# Designing a Minibinder Against Maturase: Worked Trials in Interface Chemistry

## The chemical problem

The target is a maturase from Brevibacillus, possibly one domain of it. The binder is a three-helix minibinder. Every structure and every verdict below is computed, a prediction drawn from a modelled interface, and nothing has been measured.

Target sequence: MERDGQAAKGEQELLRLYILFGLLFRAVMADWERMRQVPLKLSYHWLFEELSRWAERQHHRLRRHLRQRGCVLLSARREQGVYVVQYRLRGYVREAVYFIEVLRAECQELVRLWIMQQHVLRQDPGAMGPERHARQIGREEEGEKAT

The target's site is mostly helical and chemically mixed. Greasy residues (L14, L17, F21, W54, L62, L113) lie among bases (K9, R16, R61, R69, R104, R112) and acids (E13, E101, E106, E109), with a short strand, V97 to F99, alongside. A binder must cover the grease while matching each charge with a suitable partner.

Starting design: MSEEDERILEKIKRMSEEERERYIRYLVRRLEEQEEVVAEWRERPEEREYAELLEAAVVRGRRILRRLLRETPGERPRRIIRRYLRYFRRRRRR

The predicted pose of the binder on its target:
């Protein structure tokens, strides 16, 4: 039913974000464990801790938000390069399919956005020159015109 | 471009022309739907905080499509991308 598909766009995007933060959390925890086996010159413990906490917090917030919209994840499985998810939306069972390579790349983008948030907080909005120059290089014409 | 974006581009380049066209149609459809959701989320306080995350995904997706437009040899995939990018620019002028 075409109406069902359009009515579910917002919930599908929330579900995708929920899945992304869950995957991000698990990836960060796995990488953190691997990093313990390597003698490094600097410690990155704080980074993995803060990033994993952020991912977990967003994951839980999104789960609550999805429940409020009548959406509950039922199952997720990996098949030949895709991630197949079954969910219930207001009483109806539906399916979503995600390309794993895209999900992985989006998890990486979440890390970049998280880092940028830390950078912006350190660069007070009143900071001079460098912030203005960085925004110019950041391609105002590239992305900020999307909406 | 990130290393992850380059990996996606390499995978798309190795696809057959039919697979590539199908995937590009999927990307364009996804971006169009995401743009609508971003607009809706900005108007809803409960979802406003997620709008920036979704918009970042849209920006990234457009960046990938622009790269594909330059690097994809097939005429049909290129036409699909070109049409989407022209439509997006017209909407911004309102």
């Amino acid at each position: 039913m075409e109406r069902d598909g359009q009515a579910a766009k917002g919930e599908q995007e929330l579900l995708r974000l929920y899945i992304l933060f869950g995957l991000l959390f698990r990836a960060v925890m796995a990488d953190w464990e691997r990093m313990r086996q390597v003698p490094l010159k600097l410690s990155y413990h704080w980074l993995f801790e803060e990033l994993s906490r952020w991912a977990e917090r967003q994951h839980h917030r999104l789960r609550r938000h999805l429940r409020q919209r009548g959406c509950v994840l039922l199952s997720a499985r990996r098949e030949q390069g895709v991630y197949v998810v079954q969910y219930r939306l207001r009483g109806y069972v539906r399916e979503a399919v995600y390309f794993i390579e895209v999900l992985r790349a989006e998890c990486q983008e979440l890390v970049r956005l998280w880092i940028m948030q830390q950078h912006v907080l350190r660069q007070d909005p009143g900071a001079m020159g460098p912030e203005r120059h960085a925004r110019q290089i950041g391609r105002e014409e590239e992305g900020e015109k999307a909406t | 471009m990130s290393e992850e974006d380059e990996r996606i581009l390499e995978k798309i380049k190795r696809m057959s022309e039919e697979e590539r066209e199908r995937y590009i149609r999927y990307l364009v459809r996804r971006l169009e739907e995401q743009e609508e959701v971003v607009a809706e989320w900005r108007e809803r306080p409960e979802e406003r905080e997620y709008a920036e995350l979704l918009e970042a995904a849209v920006v990234r997706g457009r960046r990938i499509l622009r790269r594909l437009l330059r690097e994809t040899p097939g005429e049909r995939p290129r036409r699909i991308i070109r049409r989407y990018l022209r439509y997006f620019r017209r909407r911004r002028r309102r």

This design is the first running best. Each trial changes the running best, and its mutations are kept only if the variant is predicted to be better.

## V37N + E47N

Problem: V37 sits on binder helix 2 and E47 in the loop after it. When compared with the running best, does the V37N + E47N version have improved binding to the target?

Solution: No, predicted binding declines, and the running best stays. V37 rests against target K9, G10 and E13, while N37 only grazes them. E47 hydrogen-bonds to H65, packs against it and pairs with R69; N47 keeps just the hydrogen bond. A likely reason is that asparagine is too polar for the first position and lacks the charge that R69 favors at the second.

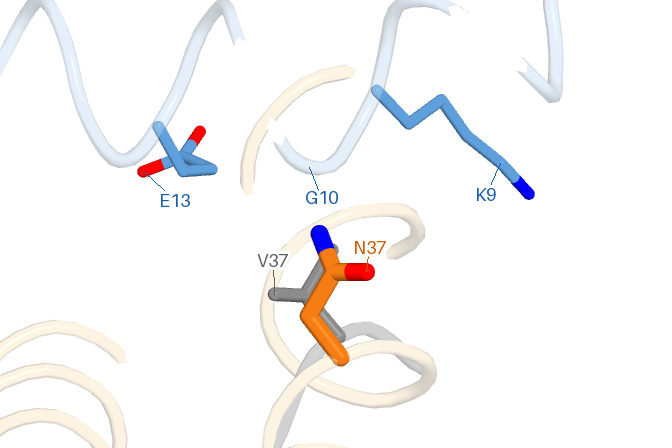
Close-up of V37N, with the old side chain in gray, the new one in orange and target residues K9, G10 and E13 in blue. These views use one predicted model apiece and draw its polar contacts as dashes; the discussion ignores those that don't recur across predictions.

## I8A + R42G

Problem: I8 is on helix 1 and R42 near the end of helix 2. Assess whether the I8A + R42G variant is likely to gain or lose affinity for the target.

Solution: It is predicted to lose affinity, so neither mutation is carried forward. The contacts explain little. A8 still touches target E101, position 42 has no steady target contact before or after, and binder Y26 even gains a hydrogen bond to the backbone of V97. Perhaps alanine simply covers less surface than isoleucine, and glycine may loosen the helix.

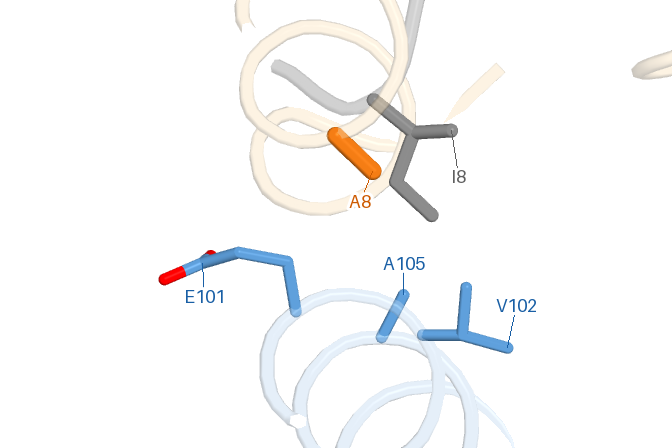
Close-up of I8A, with target residues E101, V102 and A105 drawn.

## I8H + E49D

Problem: Helix 1 now takes I8H, and helix 3 takes E49D. Does the I8H + E49D variant bind the target less or more avidly than the running best?

Solution: About equally avidly, by prediction, so the running best is retained. I8 packs against target E101, whereas H8 has only a slight contact with V102. D49 gains a salt bridge to R61, which E49 hardly meets in this model. Binder K11 also pairs with E101, and Y50 reaches R61. A plausible reading is that new charge pairing offsets the lost greasy contact.

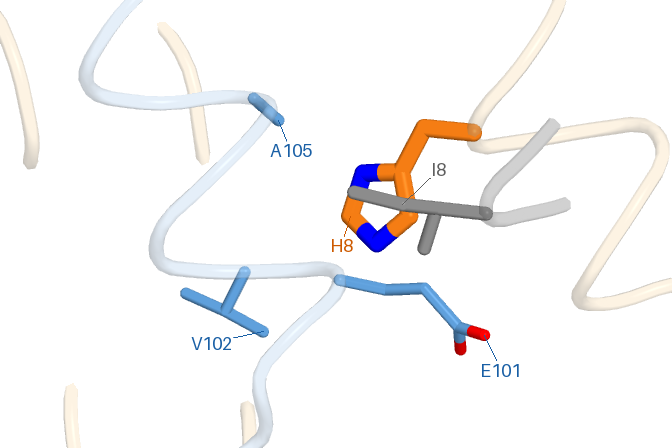
Close-up of I8H, with target residues E101, V102 and A105 drawn.

## E33Q + Y50F

Problem: E33 lies on helix 2 and Y50 on helix 3. Does E33Q + Y50F weaken the interaction between the binder and the target?

Solution: No, the interaction is predicted to tighten, and both mutations enter the running best. Q33 still packs against target K9 and adds hydrogen bonds to Q12 and E13. F50 keeps L62 and H65, gives up L14 and L17, and gains R61. Binder K11 now pairs with E101. Neutral glutamine probably suits the neighborhood of acidic E13 better than glutamate does, though the two mutations' shares cannot be separated.

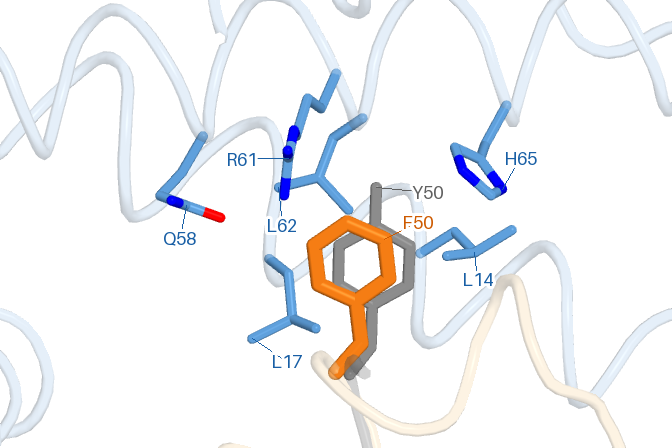
Close-up of Y50F, with target residues L14, L17, Q58, R61, L62 and H65 drawn.

## R30Q + R60Y

Problem: R30 is on helix 2 and R60 on helix 3. Is the R30Q + R60Y variant a gain or a loss for binding?

Solution: Seemingly a gain, by prediction, and both mutations join the running best. R30 pairs with target E106 but crowds R16, another base. Q30 gives up the salt bridge and hydrogen-bonds to both. Y60 covers the same A105 and E109 as R60 did. Elsewhere, binder Y26 gains a hydrogen bond to the V97 backbone and E47 regains H65, while A56 loses L113. Relief of the charge clash at R16 is one likely contributor.

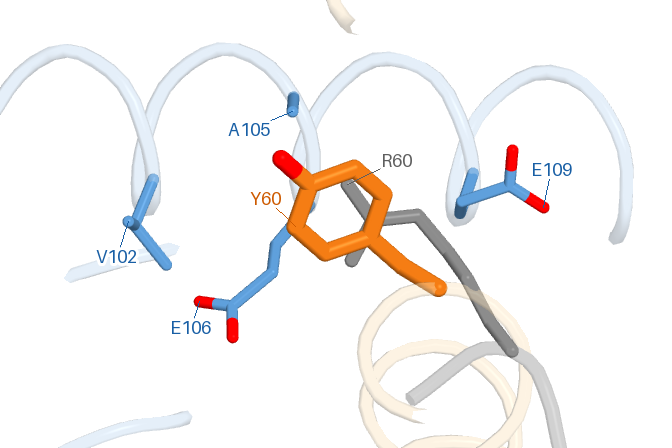
Close-up of R60Y, with target residues V102, A105, E106 and E109 drawn.

## W41I + Y60R

Problem: W41 is on helix 2; Y60R restores the starting residue on helix 3. How should the W41I + Y60R variant be ranked against the running best in binding the target?

Solution: Far below it, by prediction, and the running best stands. W41 covers target G10, E13, L14 and L17, but I41 makes only faint contact with L14 and R69. R60 touches the same A105 and E109 as Y60. The whole pose shifts, and binder L53 loses L17. Isoleucine is probably too small to fill tryptophan's place, although the arginine may also contribute.

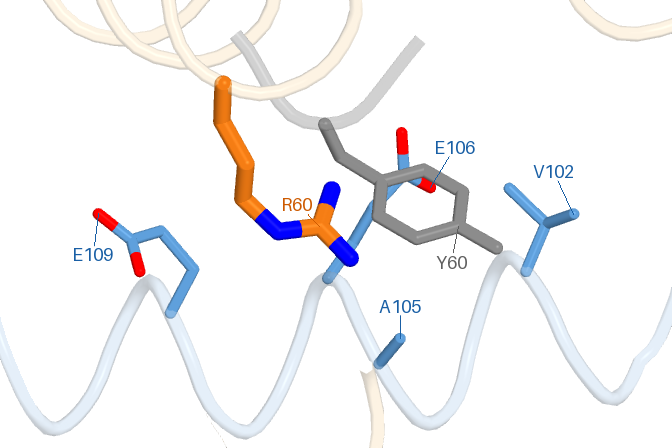
Close-up of Y60R, with target residues V102, A105, E106 and E109 drawn.

## R7W + R63L

Problem: R7 is on helix 1 and R63 on helix 3. When compared with the running best, has the R7W + R63L version improved binding to the target?

Solution: No, predicted binding declines sharply, and neither mutation is kept. W7 packs against target E101 and A105 and removes a positive charge from beside R104. L63, however, has no steady contact, where R63 pairs with E109. Binder I8 also loses E101, and Y26 its hydrogen bond to V97. The lost charge pairing may matter, but the pair leaves the blame undivided.

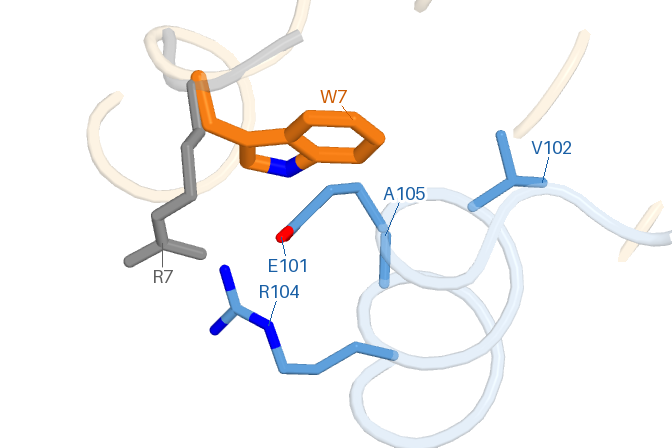
Close-up of R7W, with target residues E101, V102, R104 and A105 drawn.

## Y23A + E40R

Problem: Both positions are on helix 2. Assess whether the Y23A + E40R variant is likely to gain or lose affinity for the target.

Solution: It is predicted to lose affinity, so the running best is unchanged. Y23 packs against target F99 and hydrogen-bonds to E101; A23 has no steady contact. R40 finds a new hydrogen bond to the backbone of Q6, where E40 touched nothing, but binder E47 lets go of H65. Alanine offers neither a ring nor a hydroxyl, which likely accounts for part of the loss.

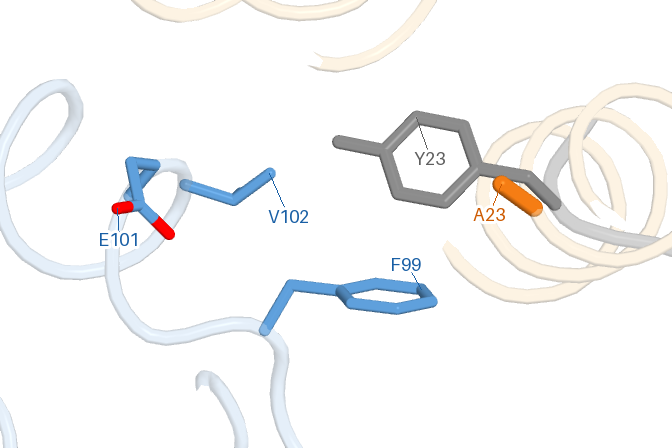
Close-up of Y23A, with target residues F99, E101 and V102 drawn.

## E47D + R63K

Problem: The loop takes E47D and helix 3 takes R63K, and both preserve charge. Does the E47D + R63K variant bind the target less or more avidly than the running best?

Solution: Less avidly, by prediction, and both mutations are dropped. D47 keeps the hydrogen bond to target H65 and the salt bridge to R69 but no longer packs against H65. K63 only brushes E109, losing the salt bridge R63 makes. Keeping the charge is apparently not enough; aspartate's shorter side chain may explain the thinner contact at H65.

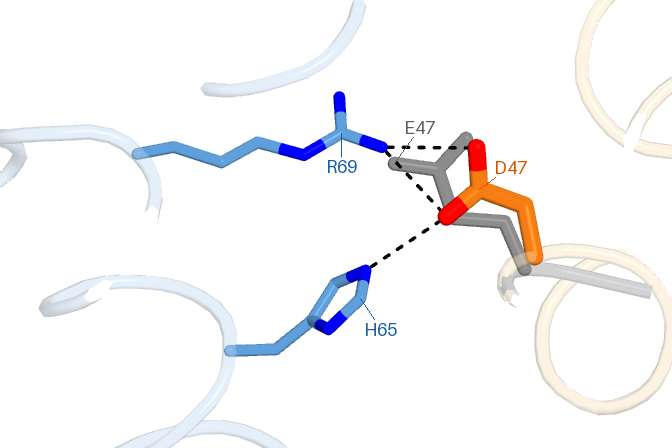
Close-up of E47D, with target residues H65 and R69 drawn.

## Y23M + F50Y

Problem: Y23M alters helix 2, and F50Y returns helix 3 to its starting residue. Does Y23M + F50Y weaken the interaction between the binder and the target?

Solution: Yes, it is predicted to weaken it, and the running best holds. M23 keeps target F99 and adds V102 but loses the hydrogen bond to E101. Y50 regains L17 and gives up R61 and H65. Binder Y26 trades its V97 hydrogen bond for packing on Y98, and L53 loses L17. Methionine cannot replace tyrosine's hydroxyl, a probable part of the cost.

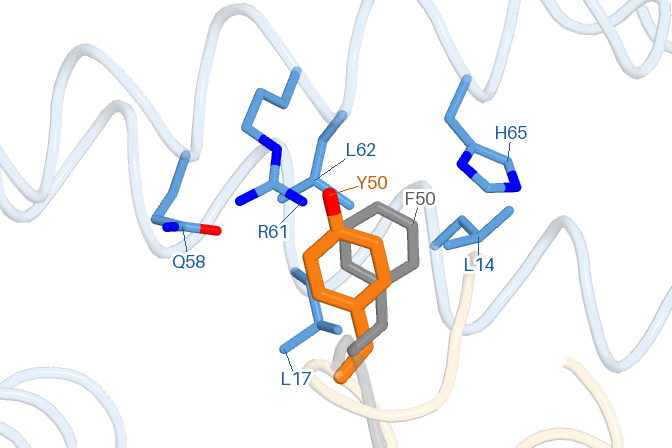
Close-up of F50Y, with target residues L14, L17, Q58, R61, L62 and H65 drawn.

## M1W + Q33A

Problem: M1 is at the binder's flexible start and Q33 on helix 2. Is the M1W + Q33A variant a gain or a loss for binding?

Solution: Seemingly a large loss, by prediction, and neither mutation is adopted. A33 drops the hydrogen bonds to target Q12 and E13 and hardly meets K9. W1 finds no steady contact, and M1 had only a slight one with R112. Binder Q34 gains E13, evidently without making up the difference. Alanine's lack of a polar group is the likeliest reason visible.

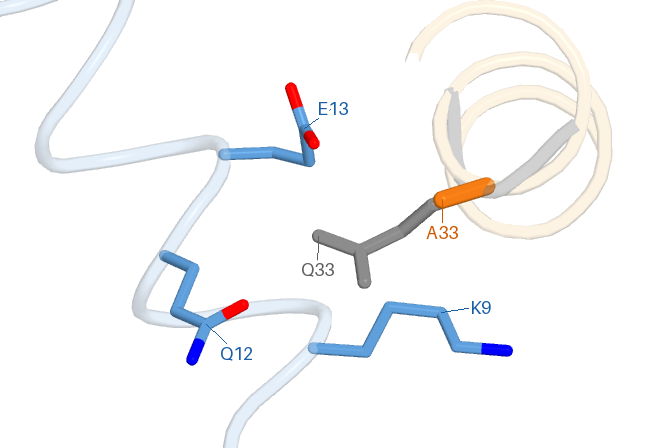
Close-up of Q33A, with target residues K9, Q12 and E13 drawn.

## V37L + E49D

Problem: V37L is on helix 2 and E49D on helix 3. How should the V37L + E49D variant be ranked against the running best in binding the target?

Solution: Below it, by prediction, so the running best remains. L37 keeps target G10 and E13 but loses K9. D49 holds the salt bridge to R61 without the packing E49 provides. Binder Y23 also leaves F99, and Y26 loses its V97 hydrogen bond. Leucine's extra bulk may fit less well than valine, but the mutations are not separated.

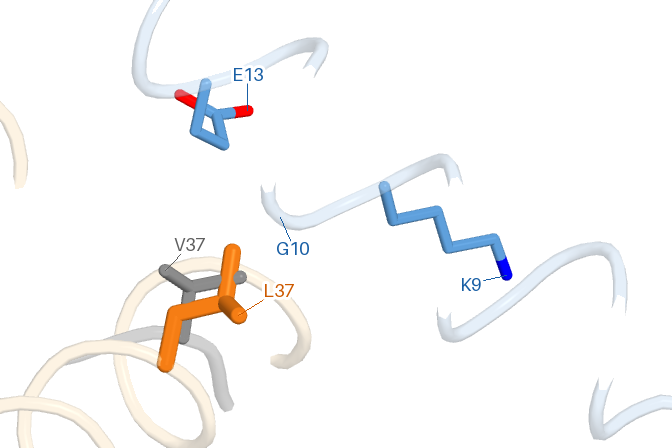
Close-up of V37L, with target residues K9, G10 and E13 drawn.

## K11I + F50W

Problem: K11 is on helix 1 and F50 on helix 3. When compared with the running best, has the K11I + F50W version improved binding to the target?

Solution: No, predicted binding declines, and both mutations are set aside. I11 still packs against target E101 but loses the salt bridge. W50 adds L17 and gives up H65. Binder L53 loses L17 and W54, and E52 loses L113. Isoleucine cannot answer the charge on E101, which is probably one part of the decline.

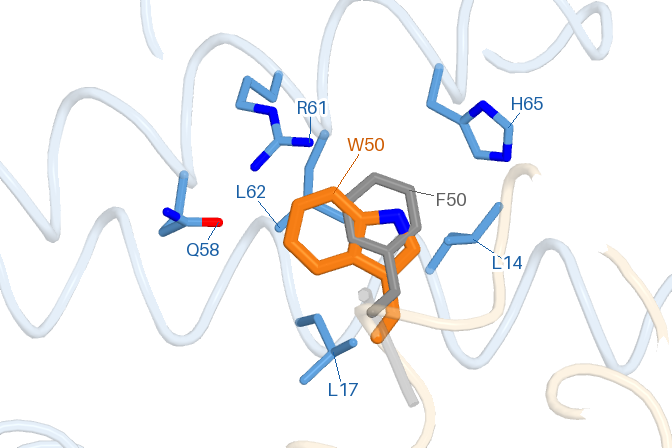
Close-up of F50W, with target residues L14, L17, Q58, R61, L62 and H65 drawn.

## E36D + A56K

Problem: E36 is on helix 2 and A56 on helix 3. Assess whether the E36D + A56K variant is likely to gain or lose affinity for the target.

Solution: It is predicted to lose a great deal of affinity, and the running best stays. D36 keeps the salt bridge to target K9. K56 moves from E109 to L113, while binder L53 loses L17 and W54. A charged lysine is a poor match for greasy L113, which may be part of the reason.

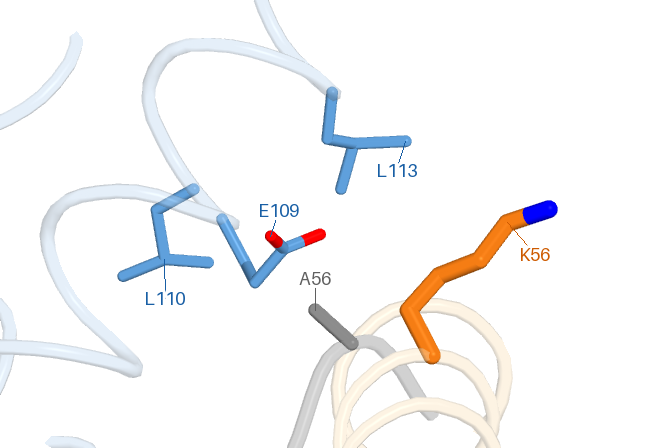
Close-up of A56K, with target residues E109, L110 and L113 drawn.

## Q30F + Q34E

Problem: Both positions are on helix 2. Does the Q30F + Q34E variant bind the target less or more avidly than the running best?

Solution: Far less avidly, by prediction, and neither mutation is kept. F30 packs against target R16 but loses the hydrogen bonds to R16 and E106. E34 pairs with R16 yet sits near E13, a like charge. Phenylalanine's inability to hydrogen-bond through its side chain and the acid-to-acid crowding are both plausible causes.

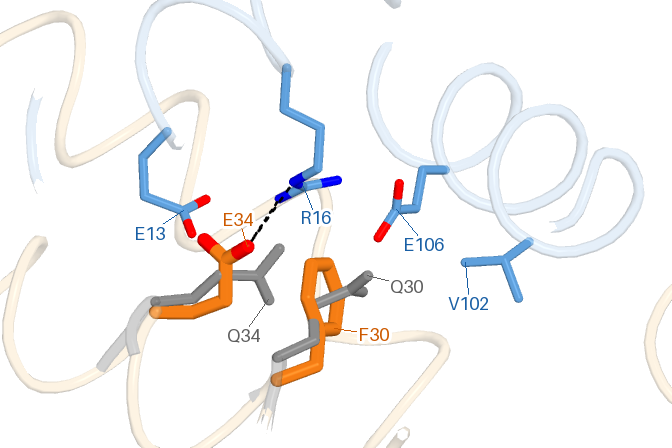
Close-up of Q30F and Q34E, with target residues E13, R16, V102 and E106 drawn.

## The overall best

The best design carries E33Q, Y50F, R30Q and R60Y, and is predicted to bind far better than the starting design.

Final design: MSEEDERILEKIKRMSEEERERYIRYLVRQLEQQEEVVAEWRERPEEREFAELLEAAVVYGRRILRRLLRETPGERPRRIIRRYLRYFRRRRRR

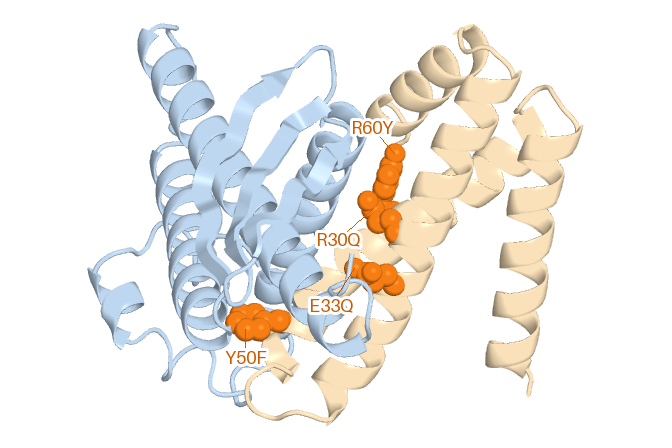
The whole final complex, with the target in pale blue, the binder in pale orange and the side chains that differ from the start as orange spheres.

## What this target wants from a binder

The predictions favor a greasy center. Binder W41, F50 and L53 cover target L14, L17, L62, F21 and W54. Position 41 seems to want a large aromatic. At position 50, phenylalanine appears in the best design, while tyrosine and tryptophan each came back in a losing pair. V37 looks well sized for K9, G10 and E13, since both asparagine and leucine there accompanied losses.

Around that center, polar residues need the right partner. Neutral glutamine is favored at 33, beside E13, and at 30, between R16 and E106. Y23 serves F99 and E101 together. Glutamate at 47 suits H65 and R69, and the shorter D47 and N47 both appeared in weaker variants. K11 and R63 answer E101 and E109.

What to avoid is shrinking W41 or Y23, stripping polar groups from 30 or 33, and placing lysine at 56. Because mutations came in pairs, each of these lessons is a lean rather than a proof. Position 49 shows why: E49D was level in one pairing and weaker in another.